# Tuning a helical minibinder against a bacterial ABM domain protein

The target, a bacterial ABM domain-containing protein: MIVRTWRCQALADRADAYHAYLTGTVFRSLDDIDGHRGAYLLRRDLDGESAGQVEFQAITFWDSVEAIKQYAGEEIGVAVVKPEAKAMLSDFDRFVHHYTLIHDTVRDGGGSFHPPL

The starting design, a 92-residue minibinder: HHHHHHLSREEREEEEEFEEDFDEAIDIMNIVIENVKNGPLSDLKGLMALFDFLYELMSNRMDELGLDFSEERKELGKKRKEFDEAVAKKLQ

Modelled complex:
């Protein structure tokens, strides 16, 4: 299991549009790829010098590099951001990170994570 | 109507780049409309935000470029109408 991670940042007034773009287009298209196993989208409202901006972390799960290449092309570690997506973002990572999943209590347990409250 | 032979090289390159971006935006709008029709009400706010953003982005790009985009403006207007109808039906 390979975990693919990518970070970006949007202004708060674009955050809802960008969320809908990722989940309704990109993540939905991943469901059609053999070897894609799921996705999370994380959101964090920024503070300090970046106040009024929203950070997103896309976390996707894959069986193999070959499966990732069907989505990302040959250079899986380089972020390719379409012009219309870039127009919603104030910043984004130029590189995409890939991790080997070495321990999983959420997916392997067959249950849900239930945080306090 | 502009023939390619009457456009400058810079104008042709700008038009071609815009047309690729426009075709992608229309494809996304089609997906958004399908998601309104087939998806949960909880997605609607984000789908409206995305549609409105793309609509304004393409409209502003056409205004900024100053070339003849009459066909593209008609297609964009049709998508606005289709989207508004899908939202209205969803909220019935």
């Amino acid at each position: 299991m390979i975990v693919r991670t990518w970070r970006c940042q949007a202004l708060a007034d674009r955050a809802d549009a960008y969320h809908a773009y990722l989940t309704g287009t990109v993540f939905r298209s991943l469901d059609d790829i053999d070897g894609h196993r799921g996705a999370y989208l994380l959101r964090r409202d920024l503070d300090g010098e970046s106040a009024g901006q929203v950070e997103f972390q896309a976390i996707t799960f894959w069986d193999s590099v070959e499966a990732i290449k069907q989505y990302a092309g040959e250079e899986i570690g380089v972020a390719v951001v379409k012009p219309e997506a870039k127009a919603m973002l104030s910043d984004f990572d130029r590189f995409v990170h890939h991790y080997t999943l070495i321990h999983d209590t959420v997916r392997d347990g067959g249950g849900s994570f239930h945080p306090p409250l | 109507h502009h023939h390619h032979h009457h456009l400058s090289r810079e104008e042709r390159e700008e038009e071609e780049e815009f047309e690729e971006d426009f075709d992608e935006a229309i494809d996304i709008m089609n997906i958004v409309i399908e998601n309104v029709k087939n998806g949960p009400l909880s997605d609607l706010k984000g789908l409206m935000a995305l549609f409105d953003f793309l609509y304004e982005l393409m409209s502003n790009r056409m205004d900024e470029l100053g070339l003849d985009f009459s066909e593209e403006r008609k297609e964009l207007g049709k998508k606005r109408k289709e989207f508004d109808e899908a939202v209205a039906k969803k909220l019935q």

The site had two mostly helical parts. One ran from target R14 to R28, with A17, A20, Y21, G24 and T25 offering a packing surface beside the charged R14, D16 and R28. The other comprised target P83, E84, A87 and M88, with K82 in the adjoining loop. The binder faced both with its first two helices.

All structures and effects here were computed, not measured, by comparing how a structure prediction model rated each interface. Each variant was made from the current lead, the best design up to that point, and judged against it. Replacements always refer to the binder.

## Variant 1

D21->L/I28->V came out ahead of the starting design in the prediction and became the current lead. In helix 1, binder D21 had rested against target P83 with its negative charge near target E84. Leucine packed against both without that charge. The smaller valine at binder position 28 kept target Y21 and exchanged E84 for T25. Relief of charge repulsion was a plausible cause, although the two replacements were not separated.

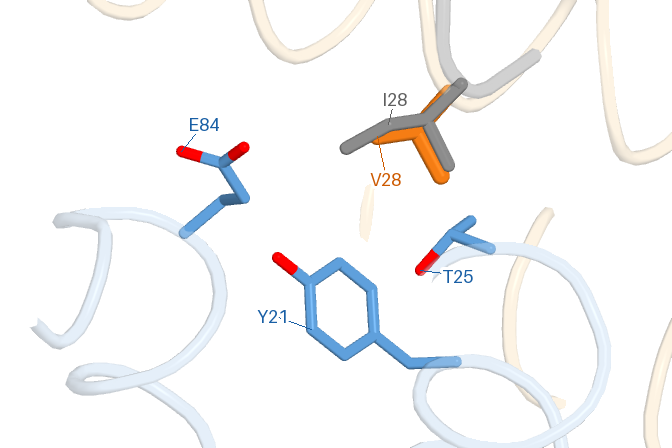
Binder I28->V beside target Y21, T25 and E84, with the old side chain gray, the new one orange and target residues blue. Here and below, any dashes link polar atoms that lie close in one sampled model; the description keeps to bonds found in a majority of the models.

## Variant 2

A25->V gave a predicted gain and was carried forward. This helix 1 alanine had made no steady target contact, whereas valine just reached target E84. Binder L21 meanwhile loosened its contact with that glutamate. The extra methyl groups may have filled a small gap, but the contacts explained little.

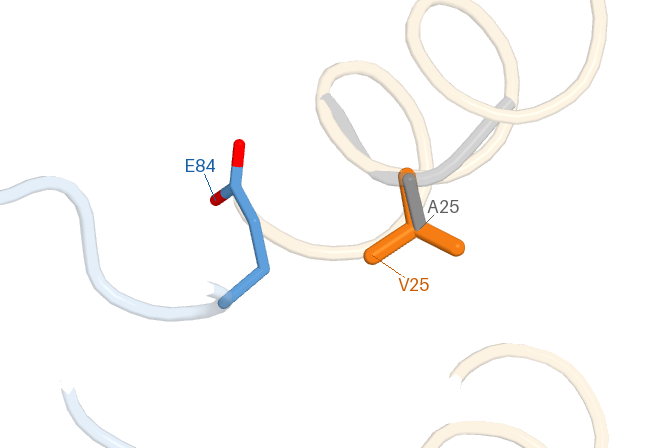
Binder A25->V with target E84.

## Variant 3

E24->D/K74->A left the prediction about level and was not kept. Binder E24, in helix 1, had formed a salt bridge with target K82 while lying near the like-charged target E84. Aspartate, one methylene shorter, lost the bridge and stayed near E84. Binder L21 regained its packing against E84, perhaps compensating. Binder position 74, in helix 3, had no steady contact with either side chain.

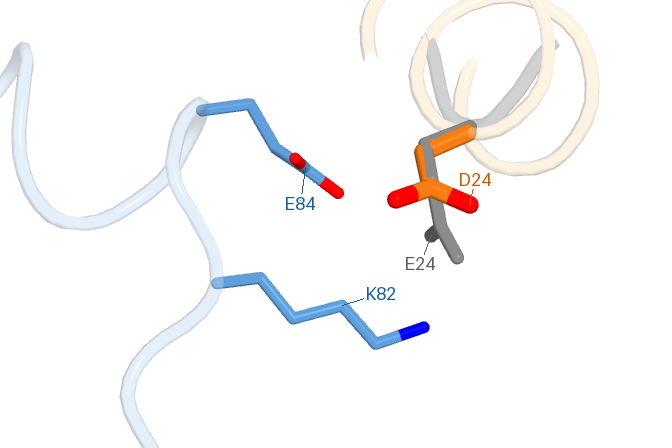
Binder E24->D with target K82 and E84.

## Variant 4

With V25->I/L57->R, the modelled interaction got much weaker, and the current lead stayed. Binder I25 packed more fully against target E84, and binder K45 gained a salt bridge to target D16. In helix 2, however, binder L57 had covered target E84 and A87, while arginine kept only A87 and formed no bridge to the glutamate. A charged group may have suited this packing position poorly, though crowding by isoleucine could also have contributed.

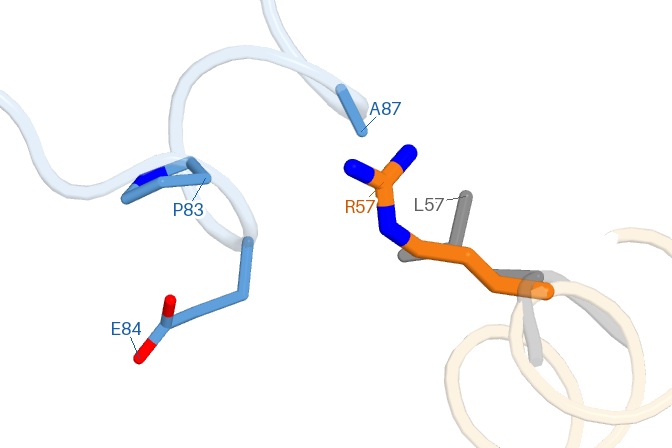
Binder L57->R with target P83, E84 and A87.

## Variant 5

D52->N had essentially no predicted effect and was set aside. Neither the acid nor the neutral amide made steady target contact from this helix 2 position.

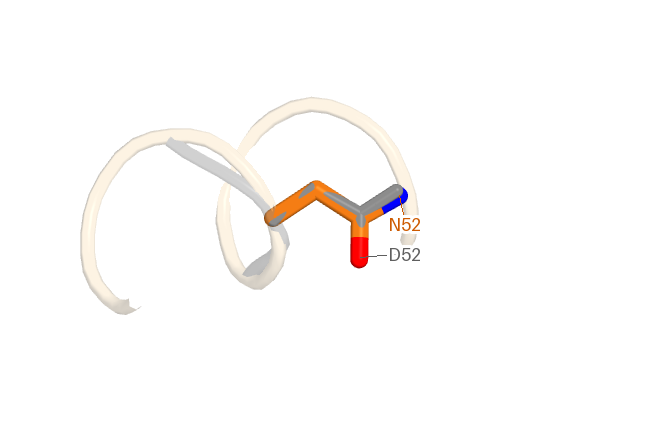
Binder D52->N, with no target residue close enough to draw.

## Variant 6

For H6->N, the prediction hardly moved, leaving the current lead in place. This loop position near the binder's N terminus had no lasting target contact before or after.

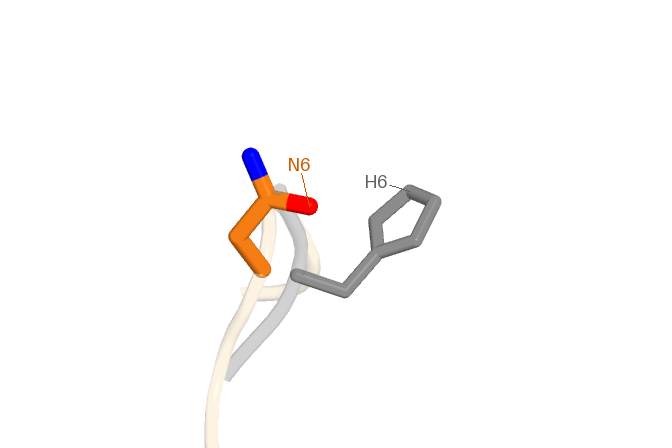
Binder H6->N, with no target residue in drawing range.

## Variant 7

E24->D alone came out level in the prediction and was not adopted. The bridge to target K82 disappeared again, while binder L21 packed against target E84 and binder E56 paired with target R14. The K82 bridge therefore seemed dispensable, at least when other contacts could form.

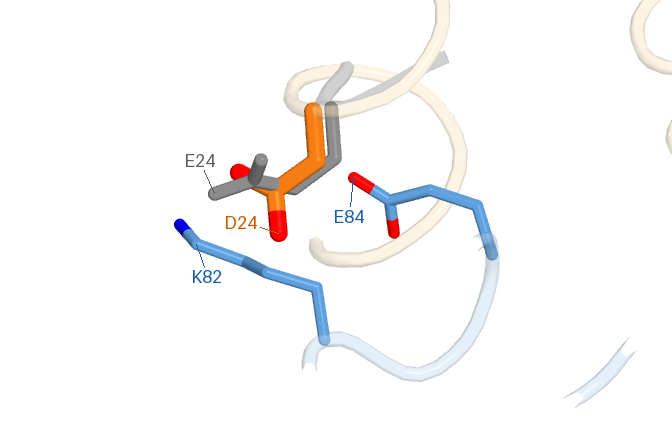
The single binder replacement E24->D beside target K82 and E84.

## Variant 8

E24->D/E34->D brought neither a predicted gain nor a loss, so the current lead stood. Binder D24 and L21 behaved as before. Further along helix 1, binder E34 had lacked a steady partner, but aspartate formed a salt bridge with target R28. Surface ion pairs often add little, because water already solvates both charges well.

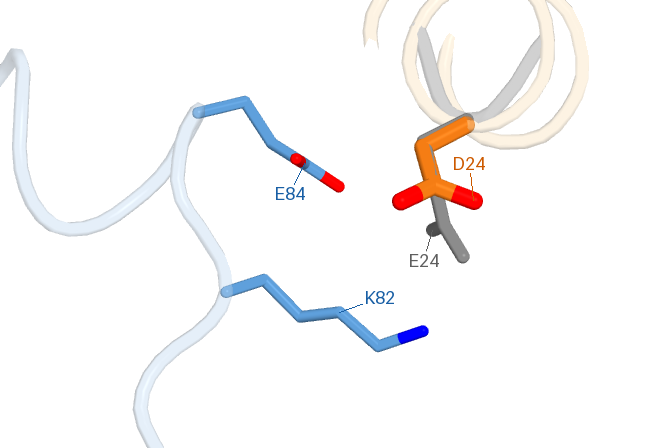
Binder E24->D near target K82 and E84.

## Variant 9

The predicted effect of E24->P was negative, and it was dropped. Proline lost the bridge to target K82 and only grazed target E84. Aspartate had lost the same bridge without penalty, so a likelier cause was proline's backbone, which lacks the amide hydrogen needed for regular helical hydrogen bonding.

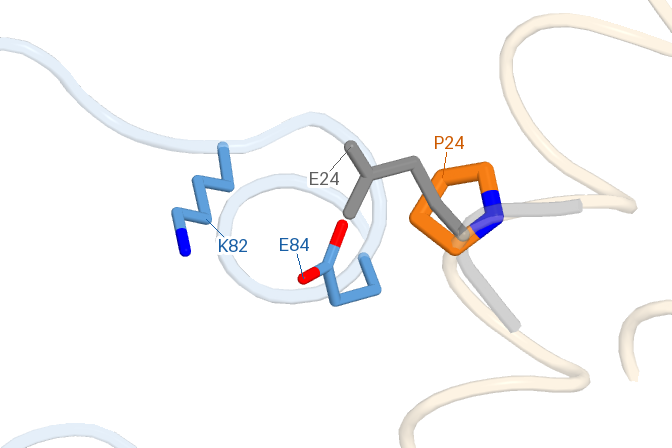
Binder E24->P with target K82 and E84.

## Variant 10

E24->Y/K45->T came out far behind in the prediction and was discarded. Binder E24 had paired with target K82, and binder K45, in helix 2, had lightly touched target D16. The variant could not be placed reliably on the target, so its new contacts were unknown. The bulky ring, the lost positive charge or threonine's poor helix propensity could each have mattered.

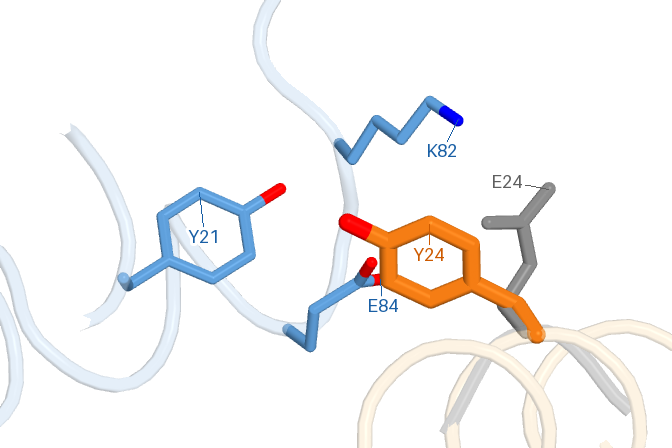
Binder E24->Y, laid onto the earlier design's pose, with target Y21, K82 and E84.

## Variant 11

With N35->R/L47->D, the modelled interaction stayed about as strong, and the pair was not kept. In helix 1, binder N35 had hydrogen-bonded to target R28. Arginine instead lay against target A20 and bonded to its backbone. Binder position 47, in helix 2, only brushed A20 in either form.

Elsewhere, binder V28 took over from I31 against target T25, binder L21 packed against target E84, and binder K45 bridged to target D16. These exchanges apparently balanced out.

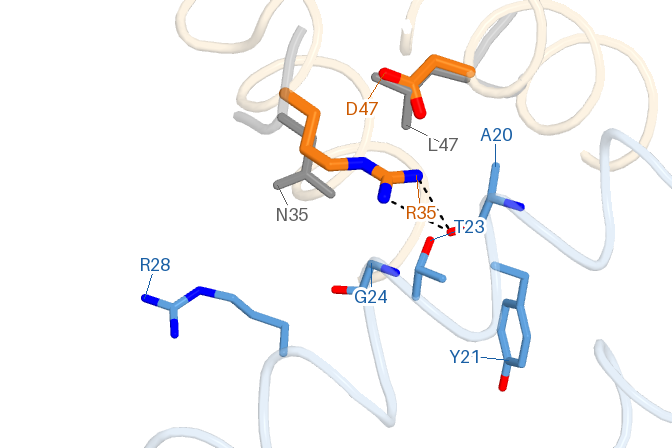
Binder N35->R/L47->D with target A20, Y21, T23, G24 and R28.

## Variant 12

E20->A/E24->D was neutral in the prediction and went no further. Binder position 20, in helix 1, had no steady target contact with or without its charge. As before, the bridge to target K82 was lost and binder L21 settled against target E84.

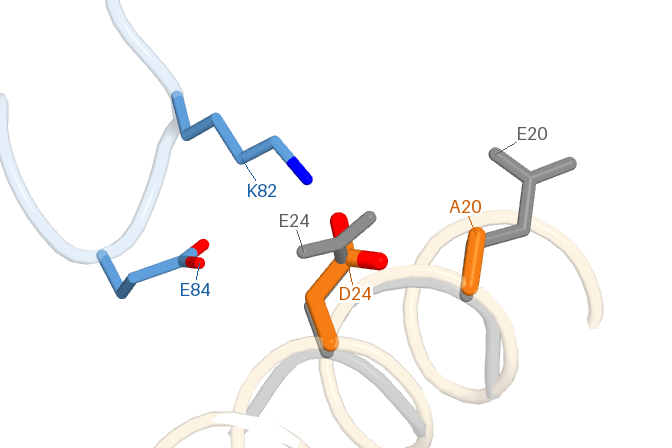
Binder E20->A/E24->D with target K82 and E84.

## Variant 13

E24->D/V28->I roughly tied with the current lead in the prediction and did not replace it. The restored isoleucine kept target Y21 and reached target E84 again, while binder D24 and L21 repeated their usual changes. Since E24->D alone had been neutral, binder position 28 seemed to accept either branched residue. That pointed indirectly to D21->L as the source of the first gain.

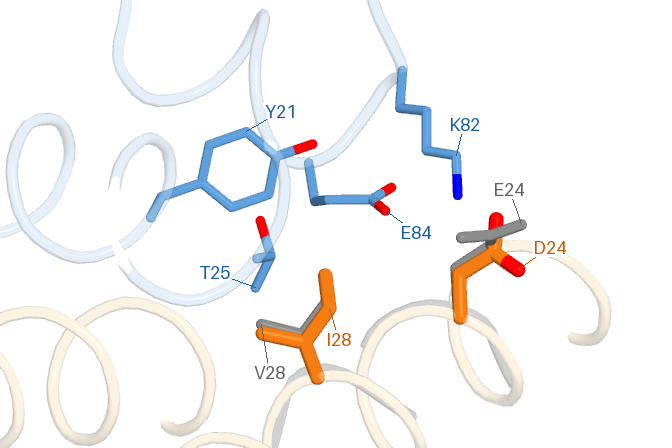
Binder E24->D/V28->I with target Y21, T25, K82 and E84.

## Variant 14

F53->Y made no appreciable predicted difference and was not retained. In helix 2, binder F53 had nestled against target R14, A87 and M88. Tyrosine kept these, added packing against target E84 and hydrogen-bonded to its backbone. Binder L21 also gained target E84, and binder E56 bridged to target R14. However, binder L50 lost target M88 and binder L57 lost target A87, suggesting that room for the hydroxyl came at the expense of neighboring packing.

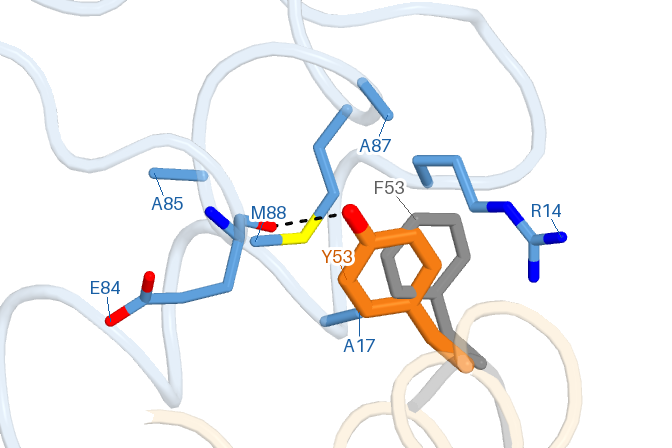
Binder F53->Y with target R14, A17, E84, A85, A87 and M88.

## Variant 15

L21->V/A49->V produced a predicted loss and was rejected. Binder L21 had lightly touched target P83 and E84, whereas valine packed against P83 alone. In helix 2, binder A49 had fitted against target D16 and A17, but valine kept only A17. A beta-branched residue may have been too bulky for that close approach, although neither replacement was tested alone.

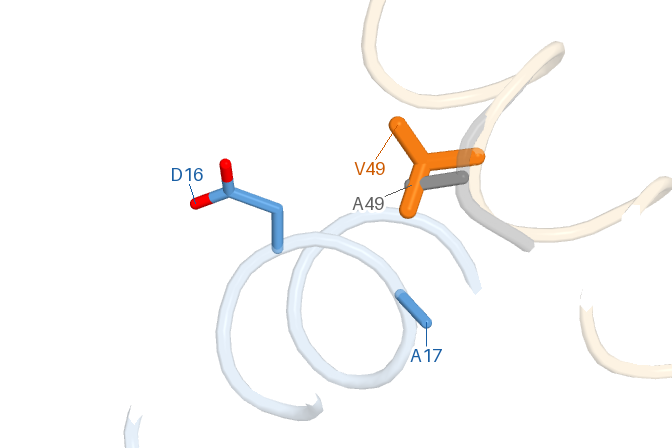
Binder A49->V with target D16 and A17.

## Variant 16

After D23->E/E24->D, the prediction was much the same, and the current lead remained. Lengthening the acid at binder position 23, in helix 1, created no steady contact. Binder D24 again gave up target K82, while binder L21 gained target E84.

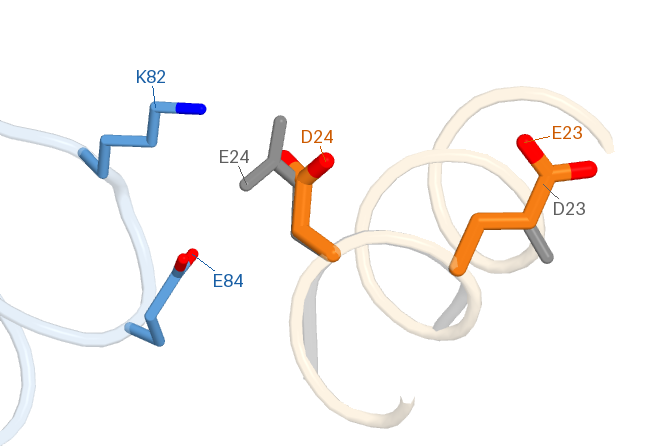
Binder D23->E/E24->D with target K82 and E84.

## Variant 17

L47->D/R61->K made the modelled interaction stronger, and this variant became the current lead. Both positions lay in helix 2. Binder D47 skimmed target A20 just as leucine had, and binder position 61 made no steady contact in either form. The only new packing was between binder E24 and target E84, so the contacts did not clearly explain the gain. L47->D had also appeared in the neutral variant 11, and neither replacement could be credited alone.

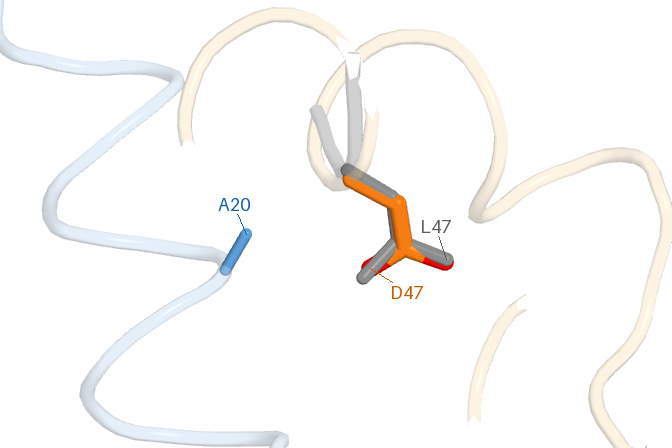
Binder L47->D with target A20.

## Variant 18

N35->S/L54->F fell behind in the prediction and was not carried forward. Binder N35 had hydrogen-bonded to target R28 and the backbone of target G24, and the shorter serine reached neither. In helix 2, binder L54 had only grazed target E84, while phenylalanine packed against E84 and M88.

Binder L21 gained target E84, but binder E24 lost its bridge to target K82 and binder L57 lost target A87. The missing hydrogen bonds, displacement by the larger ring, or both may have been responsible.

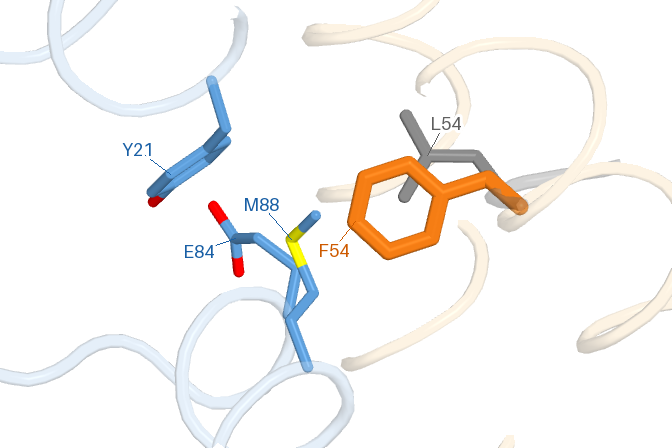
Binder L54->F with target Y21, E84 and M88.

## Variant 19

I31->Q/K45->I caused a large predicted loss, leaving the current lead unchanged. In helix 1, glutamine still lay against target T25, as binder I31 had, but with a more polar side chain. Binder K45 had formed a salt bridge with target D16, whereas isoleucine made no steady contact. Binder E24 also lost its packing against target E84, and binder N35 its bond to target G24. Both variants that removed K45 fared very poorly, suggesting that the lysine mattered, but each carried a second replacement.

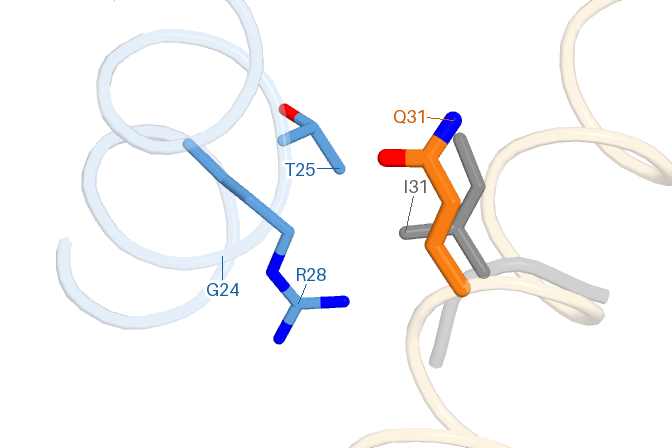
Binder I31->Q with target G24, T25 and R28.

## The final design

Variant 17 was the best overall. Carrying D21->L/A25->V/I28->V/L47->D/R61->K, it came out far ahead of the start in the prediction, with a confidently modelled interface.

Its sequence: HHHHHHLSREEREEEEEFEELFDEVIDVMNIVIENVKNGPLSDLKGDMALFDFLYELMSNKMDELGLDFSEERKELGKKRKEFDEAVAKKLQ

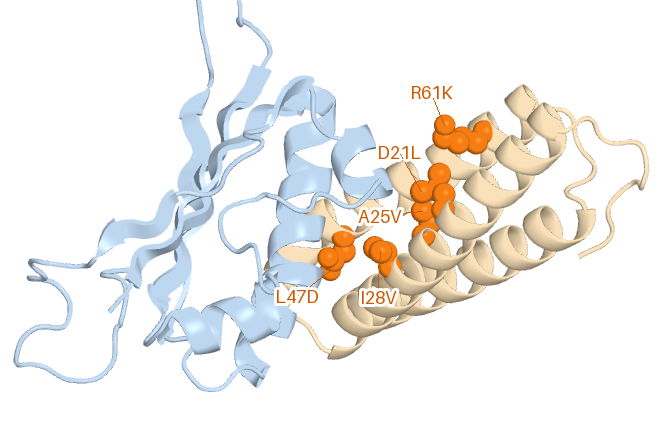
The whole final complex, with the target pale blue, the binder pale orange and side chains that differ from the start as orange spheres.

## What this target wants from a binder

The predictions favored a nonpolar center. On helix 2, binder L50 covered target A17, A20, Y21 and M88, aromatic binder F53 met target R14, A87 and M88, and binder L57 rested on target A87. Small binder A49 fitted against target D16 and A17. On helix 1, binder V28 and I31 covered target Y21 and T25, respectively. Leucine at binder position 21 and valine at 25 were favored near target E84, while isoleucine at 28 and tyrosine at 53 were tolerated.

Around this center, the favored design paired binder K45 with target D16, and binder N35 with target G24 and R28. Binder position 24 accepted either acid, with or without a bridge to target K82.

The predictions argued most directly against proline at binder position 24. From paired replacements, and so less certainly, they also disfavored removing binder K45, charging position 57, enlarging 49 or 54, shortening 35, making 31 polar or placing tyrosine at 24. Extra polar contacts did not by themselves ensure a predicted gain.